# Mutating a minibinder against a SAM-dependent methyltransferase

The target is a SAM-dependent methyltransferase from Gammaproteobacteria, or possibly one domain of it: MTTRSHHDNVEKQFGSQASAYLTSAVHASGRDLQRLAERLADFPQAKVLDMGCGAGHASFTAAGQVAEVTAYDLSSQMLEVVAAAAKEKGFSNIVTQQGYAETLPFADASFDVVISRYSAHHWHDVGQALREVKRVLKPGGVIIVNGRDVAGSSGT

The starting design is a 64-residue minibinder: PSFEMTITGEWMEGGERKMKVVKIKEEFPDSEEDKMYQEVGKKIDEAFKNAKKDEVINIETRFN

Co-folded model of the target and the binder:
């Protein structure tokens, strides 16, 4: 809100809608996001991959608990939203990366935790996605999948 | 070779909290690793098919 009040009319218009959306998303963090935060508190030094991050709710939740978050999604438009929201929220530990779940552009053993808000139906090949997740996880690493917080998102 | 993983799931069902631990162990010839991952994916889907998306709290997976 504050940053939008200093800018031109176009930013004010979109900023007002975006601010309402972002505020609602924070307050609508469901029990799955609350549980995710509680779980990630055990991993304060973790490098986390948010696979299929969408609008970034899981990434923002993780960024308050862990050392680094890579917000990963097929949609470059969503990643632009995530990057802007991360800056607005003051997170300096979120990076974005575009790509597919079945071919992760990361080295073996790069992450301590992989999170995904369970939308595995966006994975065209669940088996290959699982192979890639196992590959990029460090030994002893975990996958955390939690439920979606939006019907639908709303538009299911 | 063998592949092992443990999945712990938490979800709500009809207002009640549910918890399920699933252990998957697959033995496979080296030449069938891709098929093994496909079968594991199907087993995960089947194990949690009744968990409604908006009621899932957490599913944690560990590779052994």
């Amino acid at each position: 809100m504050t940053t939008r009040s200093h800018h031109d009319n176009v930013e004010k218009q979109f900023g007002s809608q975006a601010s309402a959306y972002l505020t609602s998303a924070v307050h609508a963090s469901g029990r799955d996001l609350q549980r995710l935060a509680e779980r990630l508190a055990d991993f304060p030094q973790a490098k986390v991959l948010d696979m299929g991050c969408g609008a970034g709710h899981a990434s923002f939740t993780a960024a308050g608990q862990v050392a680094e978050v890579t917000a990963y999604d097929l949609s470059s438009q969503m990643l632009e939203v995530v990057a802007a929201a991360a800056k607005e929220k003051g997170f300096s530990n979120i990076v974005t990366q575009q790509g597919y779940a079945e071919t992760l552009p990361f080295a073996d053993a790069s992450f301590d935790v992989v999170i995904s808000r369970y939308s595995a139906h966006h994975w065209h090949d669940v088996g290959q996605a699982l192979r890639e997740v196992k590959r990029v996880l460090k030994p002893g690493g975990v996958i955390i999948v939690n439920g979606r917080d939006v019907a639908g998102s709303s538009g299911t | 070779p063998s592949f092992e993983m443990t999945i712990t799931g938490e979800w709500m069902e009809g207002g009640e909290r549910k918890m399920k631990v699933v252990k998957i162990k697959e033995e496979f010839p080296d030449s069938e690793e891709d098929k093994m991952y496909q079968e594991v994916g199907k087993k995960i889907d089947e194990a949690f098919k009744n968990a409604k998306k908006d009621e899932v709290i957490n599913i944690e997976t560990r590779f052994n």

The site centers on a target strand running from V142 to R148, which pairs with the binder's third strand through backbone hydrogen bonds. On one side, a target helix presents the positively charged R31, R35 and R39. On the other, a second target helix offers G127, L130, R131 and K134.

Nothing here has been measured: the structures and the effects on binding are all computed. Each variant is made from the best design so far, the incumbent, and compared with it. Mutations are always in the binder.

## D34→E and Y37→K

On the binder's helix, D34 forms a salt bridge with target R131, while Y37 lies against target G127, L130, R131 and K134. Is binding tighter, looser or the same with D34→E and Y37→K?

Prediction: Looser.

The variant has no reliable bound pose. Lysine may be repelled by this basic patch, and the longer glutamate may fit the bridge poorly, but their effects cannot be separated.

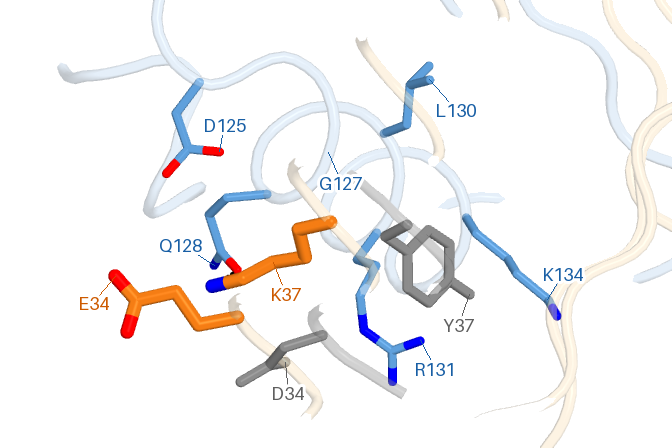
Y37→K and D34→E near target G127, L130, R131 and K134, with old side chains gray, new ones orange and target residues blue. Each close-up shows one of several predicted models, with close polar atoms joined by dashes; the description keeps to bonds found in a majority of the models.

## I57→H

I57, on the binder's third strand, rests against target R31 and R35. Is I57→H likely to gain or lose affinity?

Prediction: Likely to lose a great deal.

The binder can no longer be placed with confidence. Arginine has a greasy stem beneath its charged tip, and isoleucine probably suits those stems better than a polar ring does.

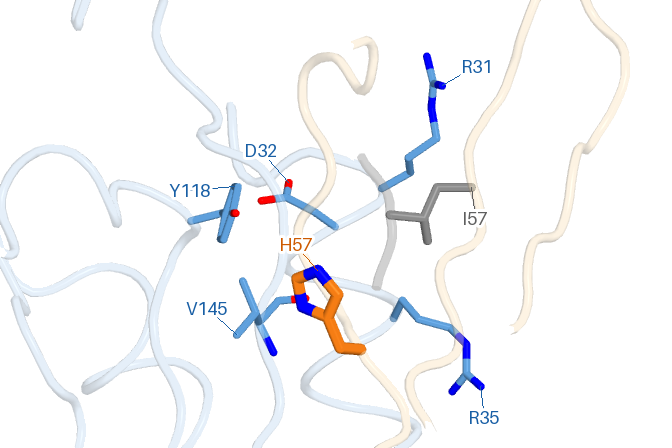
I57→H laid onto the incumbent's pose, near target R31, D32 and R35.

## F63→V

At the end of the third strand, F63 nestles among target L130, K134, L137 and I143. Should we worry that F63→V might damage binding?

Prediction: Yes, binding is expected to worsen.

No convincing complex emerges. Valine is hydrophobic too, but probably too short to fill the space between the target's helix and strand.

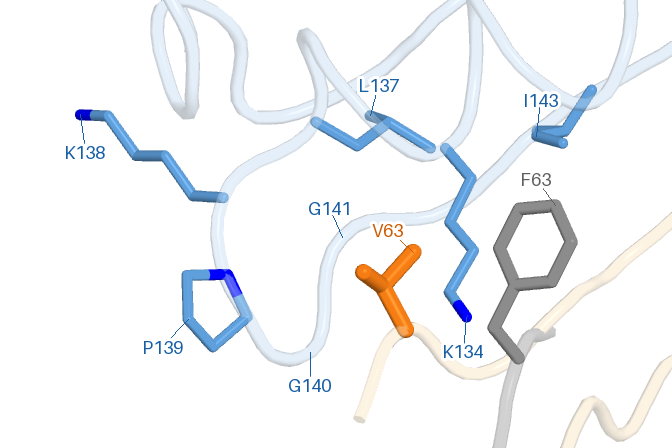
F63→V near target K134, L137 and I143.

## E10→A and E33→R

E10, on the binder's first strand, forms a salt bridge with target R35, and E33, on its helix, does the same with target R131. Do E10→A and E33→R improve binding?

Prediction: No, a large regression.

The pose becomes uncertain. Removing one negative charge and reversing another plausibly makes a poor match for an arginine-rich surface, though either mutation could dominate.

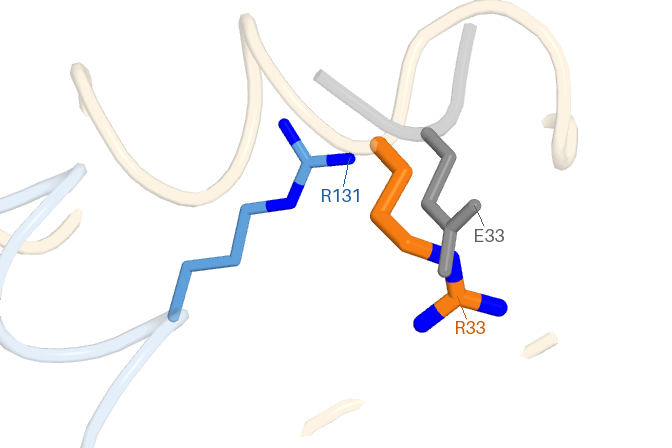
E33→R beside target R131.

## K53→R and E60→K

The binder's loop residue K53 only grazes target G147 and R148, while E60, on the third strand, makes a salt bridge with target R39. What is the verdict on K53→R with E60→K: tighter, looser or the same?

Prediction: Looser.

There is no dependable pose to inspect. Placing lysine opposite an arginine is the likelier cause, although it is not tested alone.

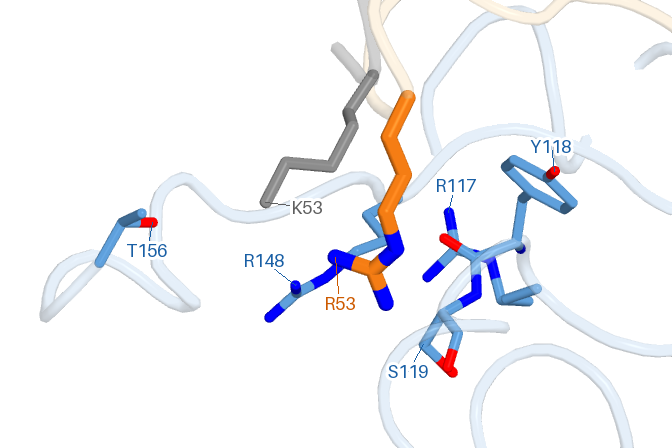
K53→R laid onto the incumbent's pose, near target Y118 and R148.

## N58→L

N58 sits midway along the third strand, touching target R35. Should we expect N58→L to gain or lose affinity?

Prediction: Likely to gain affinity.

Leucine keeps that contact and also reaches target R39 and I144, while binder I57 gains a backbone hydrogen bond with target G147. A nonpolar side chain seems to suit this surface of isoleucine and arginine stems. The N58→L variant becomes the incumbent.

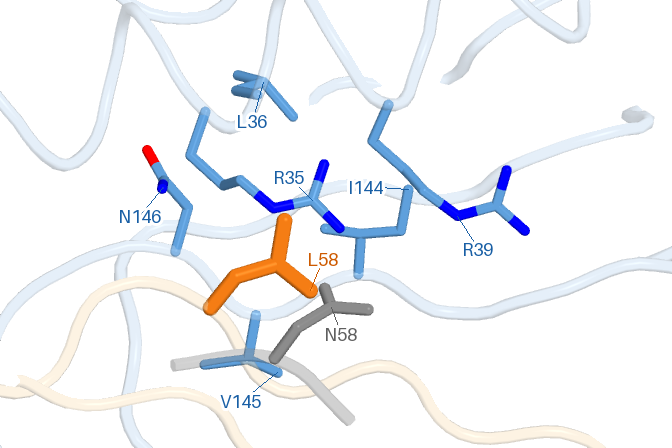
N58→L among target R35, L36, R39 and I144.

## L58→Y

The binder's new L58 lies against target R35, R39 and I144. Is there reason to fear that L58→Y hurts binding?

Prediction: Yes, binding should weaken.

Tyrosine keeps those neighbors and adds a hydrogen bond to target R39, and binder E55 gains a salt bridge with target R31. However, the backbone bond from binder I57 to target G147 disappears. The bulkier ring may disturb the strand pairing. Leucine stays.

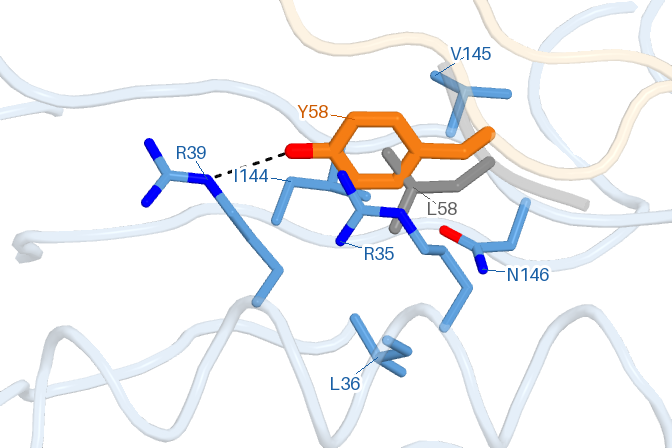
L58→Y among target R35, R39 and I144.

## E33→Q and K49→T

On the binder's helix, E33 pairs with target R131, and K49 has no lasting contact with the target. Are E33→Q and K49→T an improvement?

Prediction: No, binding is neither better nor worse.

Neither new residue engages the target steadily. Binder E55 gains a salt bridge with target R31, while binder I57 loses its backbone bond to target G147. The charge at position 33 looks dispensable, unless other changes compensate. Neither mutation is kept.

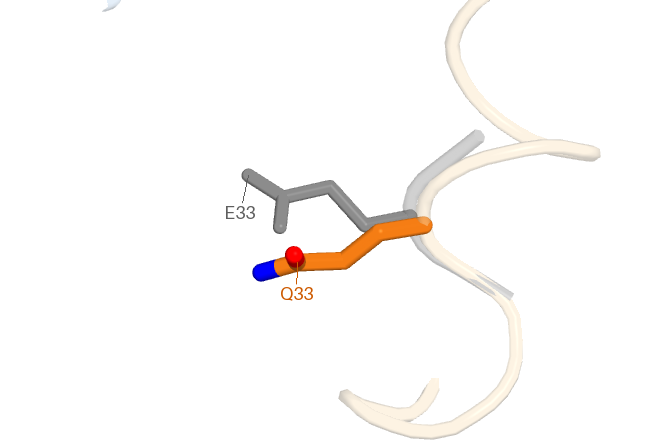
E33→Q with the old binder laid onto the new pose, and no target residue near enough to draw.

## E10→Q and F63→Y

In the incumbent, E10 forms a salt bridge with target R35, and F63 contacts target K134, L137 and I143. Do E10→Q and F63→Y make binding tighter, looser or no different?

Prediction: Much looser.

These modest substitutions leave no trustworthy pose. Glutamine gives up a charge, and tyrosine brings a hydroxyl into largely nonpolar surroundings. Either or both could be responsible.

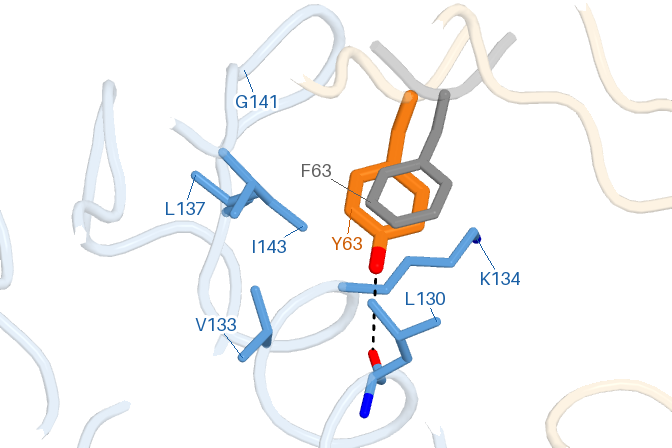
F63→Y near target L130, K134, L137 and I143.

## I57→K and F63→W

Binder I57 leans on target R31 and R35, and its backbone bonds to target N146 and G147. Binder F63 meets target K134, L137 and I143. Is affinity likely to rise or fall with I57→K and F63→W?

Prediction: Likely to fall sharply.

The binder finds no clear placement. Lysine may be repelled by the arginines, and tryptophan may be too large for the phenylalanine's niche.

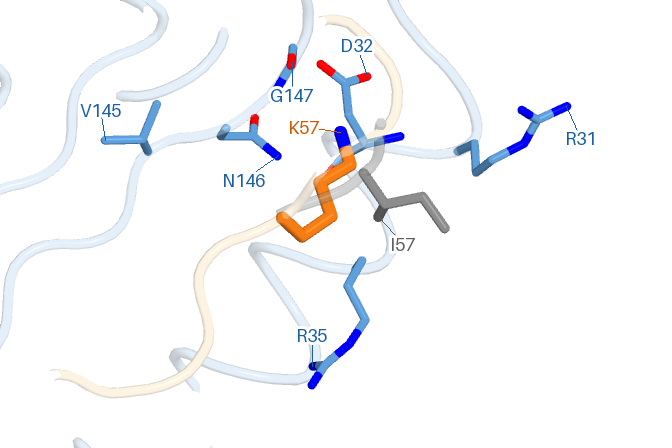
I57→K laid onto the incumbent's pose, near target R31, R35, N146 and G147.

## Y37→R and A51→H

In this incumbent, Y37 touches target L130, and the loop residue A51 has no steady partner. Should Y37→R with A51→H make us nervous?

Prediction: Yes, binding is expected to suffer.

The arginine contacts target G127 instead, and the histidine stays unengaged. A new salt bridge from binder R17 to target E38 is apparently not enough. As with lysine earlier, a positive charge at position 37 may be a poor substitute for hydrophobic packing.

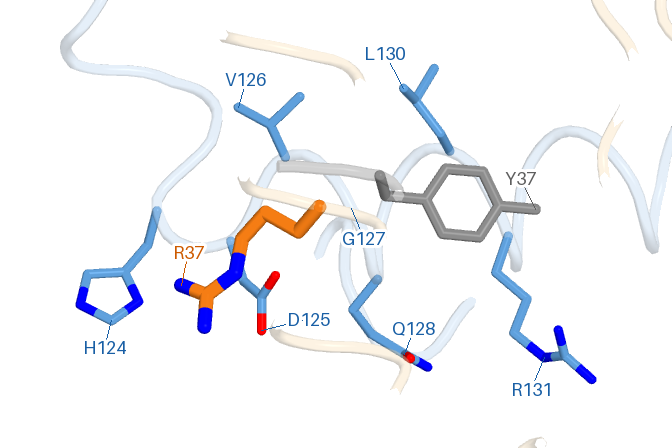
Y37→R near target G127, L130 and R131.

## E33→I and T61→V

Binder E33 holds its salt bridge with target R131. On the third strand, T61 meets target I143 through both packing and a backbone hydrogen bond. Do E33→I and T61→V represent an improvement?

Prediction: Yes, a large one.

Isoleucine only brushes target R131, while valine preserves the threonine's contacts. The pose shifts: binder I44 now packs against target Y118 and V145, and binder D45 hydrogen-bonds to that same tyrosine. Binder F3, M12 and I57 lose touch with target K134, R31 and R35, respectively.

Swapping threonine's hydroxyl for a methyl may suit target I143, and releasing the salt bridge may let the helix settle differently. Neither mutation can take sole credit. Both join N58→L in the new incumbent.

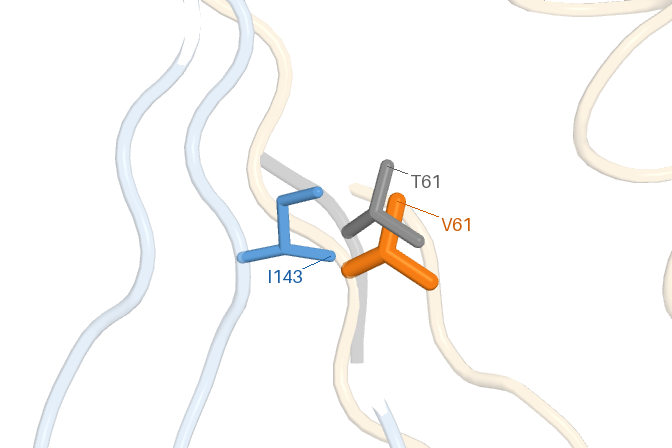
T61→V beside target I143.

## V56→I and R62→A

On the third strand, V56 now rests against target R31 and D32. Binder R62 lies along target V142 and hydrogen-bonds to the backbone of target G140. Tighter, looser or the same with V56→I and R62→A?

Prediction: Much looser.

Isoleucine contacts target G147 instead, and alanine scarcely reaches target G141 and V142. The mutations may loosen opposite ends of the paired strand, with each one's share unknown.

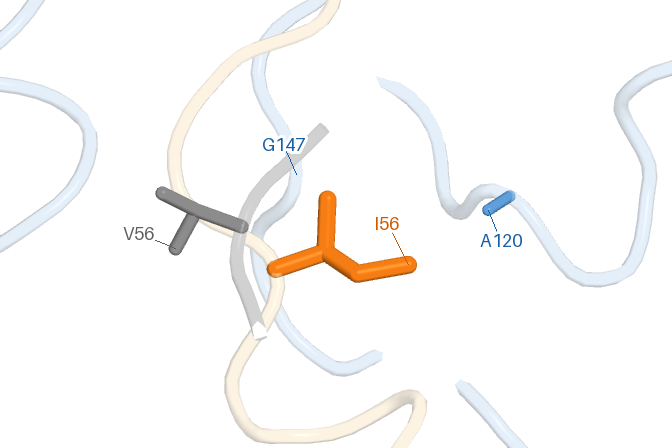
V56→I near target A120 and G147, with the old binder laid onto the new pose.

## D54→R

The binder's loop residue D54 forms a salt bridge with target R148 and backbone hydrogen bonds to target R31 and D149, despite sharing the latter's charge. Is D54→R likely to gain or lose affinity?

Prediction: Likely to lose affinity, by a wide margin.

Arginine finds no stable partner, and the pose moves. Binder D34 loses its bridge to target R131, and binder Y37 leaves target G127 and L130. A long, positive side chain near the target's arginines may unsettle the wider interface.

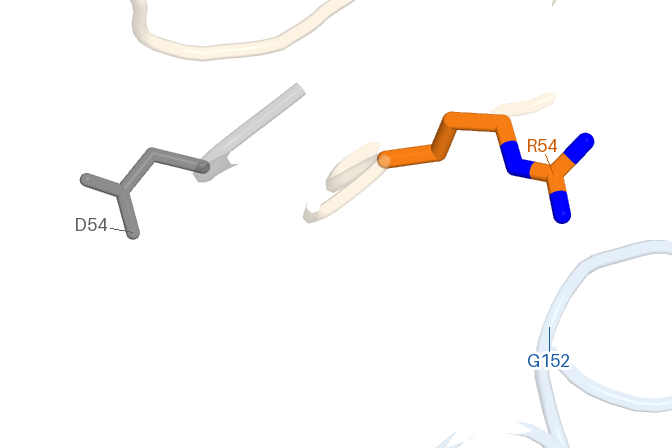
D54→R near target G152, with the old binder laid onto the new pose.

## W11→Y and Y37→L

W11, on the binder's first strand, makes glancing contact with target R31, while Y37 covers target G127, L130, R131 and K134. Should we worry about W11→Y with Y37→L?

Prediction: No, they seem to leave binding alone.

The new tyrosine has no steady contact, and leucine retains target L130 and R131. Binder M36 picks up target K134, and binder E10 bridges to target R31, perhaps offsetting the smaller footprint. The incumbent stands.

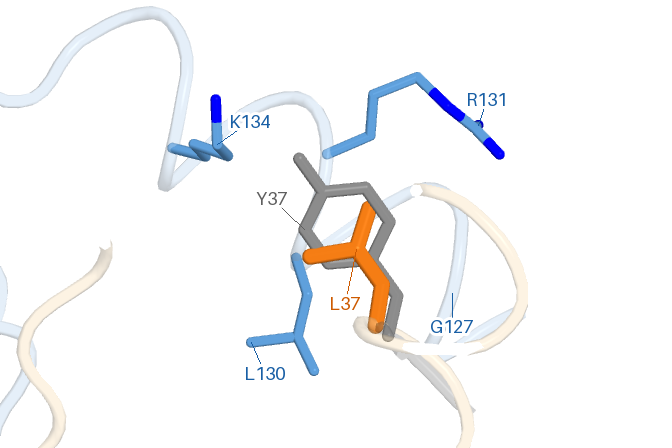
Y37→L facing target G127, L130, R131 and K134.

## D45→A and D54→G

D45, on the binder's helix, hydrogen-bonds to target Y118, and binder D54 pairs with target R148. Does combining D45→A and D54→G improve binding?

Prediction: No, it stays about level.

Both side-chain bonds vanish, but glycine keeps the backbone bonds to target R31 and D149, and binder F48 gains one with target V150. This suggests that D54→R suffers more from adding arginine than from removing aspartate. Neither mutation carries forward.

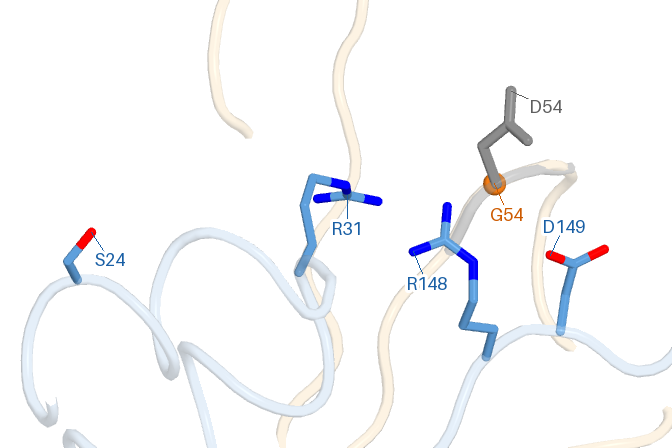
D54→G near target R31, R148 and D149.

## Y37→L and V61→I

Binder Y37 spans target G127, L130, R131 and K134, and binder V61 pairs with target I143. What is the verdict on Y37→L with V61→I: tighter, looser or the same?

Prediction: About the same.

Leucine again holds target L130 and R131, and isoleucine reproduces valine's contacts. Both positions appear to allow some variation in hydrophobic shape. The incumbent is unchanged.

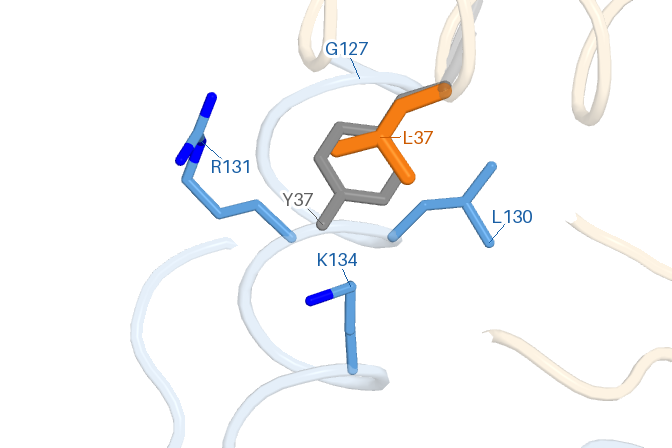
Y37→L beside target G127, L130, R131 and K134.

## Y37→F

Y37→F removes only the hydroxyl from the ring that lies on target G127, L130, R131 and K134. Is it likely to gain or lose affinity?

Prediction: Likely neither; affinity probably holds.

Phenylalanine touches the same residues, so the hydroxyl seems to contribute little. Tyrosine is retained.

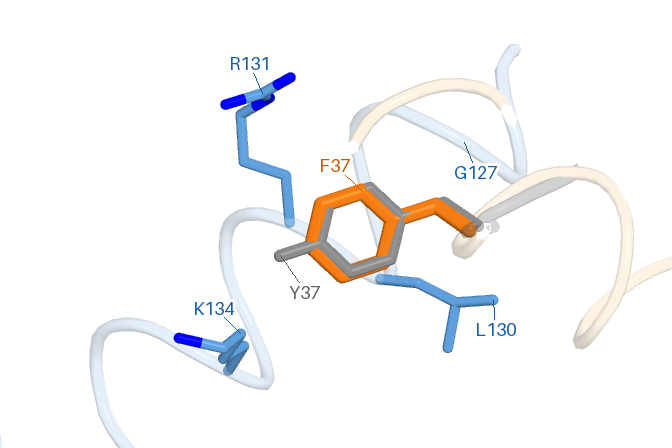
Y37→F against target G127, L130, R131 and K134.

## The final design: E33→I, N58→L and T61→V

The best design overall has a confidently modelled interface and is predicted to bind far better than the start.

Its sequence is: PSFEMTITGEWMEGGERKMKVVKIKEEFPDSEIDKMYQEVGKKIDEAFKNAKKDEVILIEVRFN

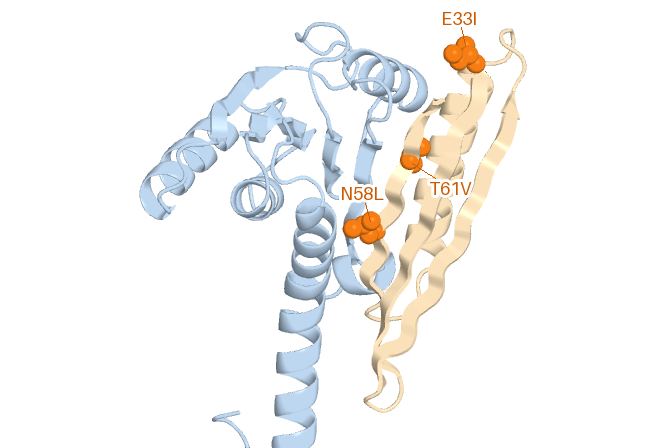
The whole final complex, with the target pale blue, the binder pale orange and the side chains that differ from the start as orange spheres.

## What this target wants from a binder

The predictions favor a binder strand that pairs with the target's, with binder I57, I59 and V61 making backbone hydrogen bonds to target G147, V145 and I143. Moderately sized nonpolar side chains suit this strand. Leucine at position 58 beats both asparagine and tyrosine, isoleucine at 57 beats histidine, and valine or isoleucine serves at 61. Phenylalanine is the best residue tried at 63, although only valine is compared with it in isolation. Binder V56 and R62 are worth keeping, since changing them together is predicted to be very costly.

On the binder's helix, the predictions favor a hydrophobic residue at 37, where tyrosine, phenylalanine and leucine all reach target L130. Binder I44 and F48 cover target Y118 and V145. Position 33 appears not to need a charge, and isoleucine there does well alongside valine at 61.

Around this core, the favored design keeps binder E10, D34 and E60 opposite target R35, R131 and R39, though none is tested alone. The main thing to avoid is new positive charge facing this arginine-rich site: every variant that puts lysine or arginine at binder position 33, 37, 54, 57 or 60 is predicted to bind worse, although most of them also carry a second mutation.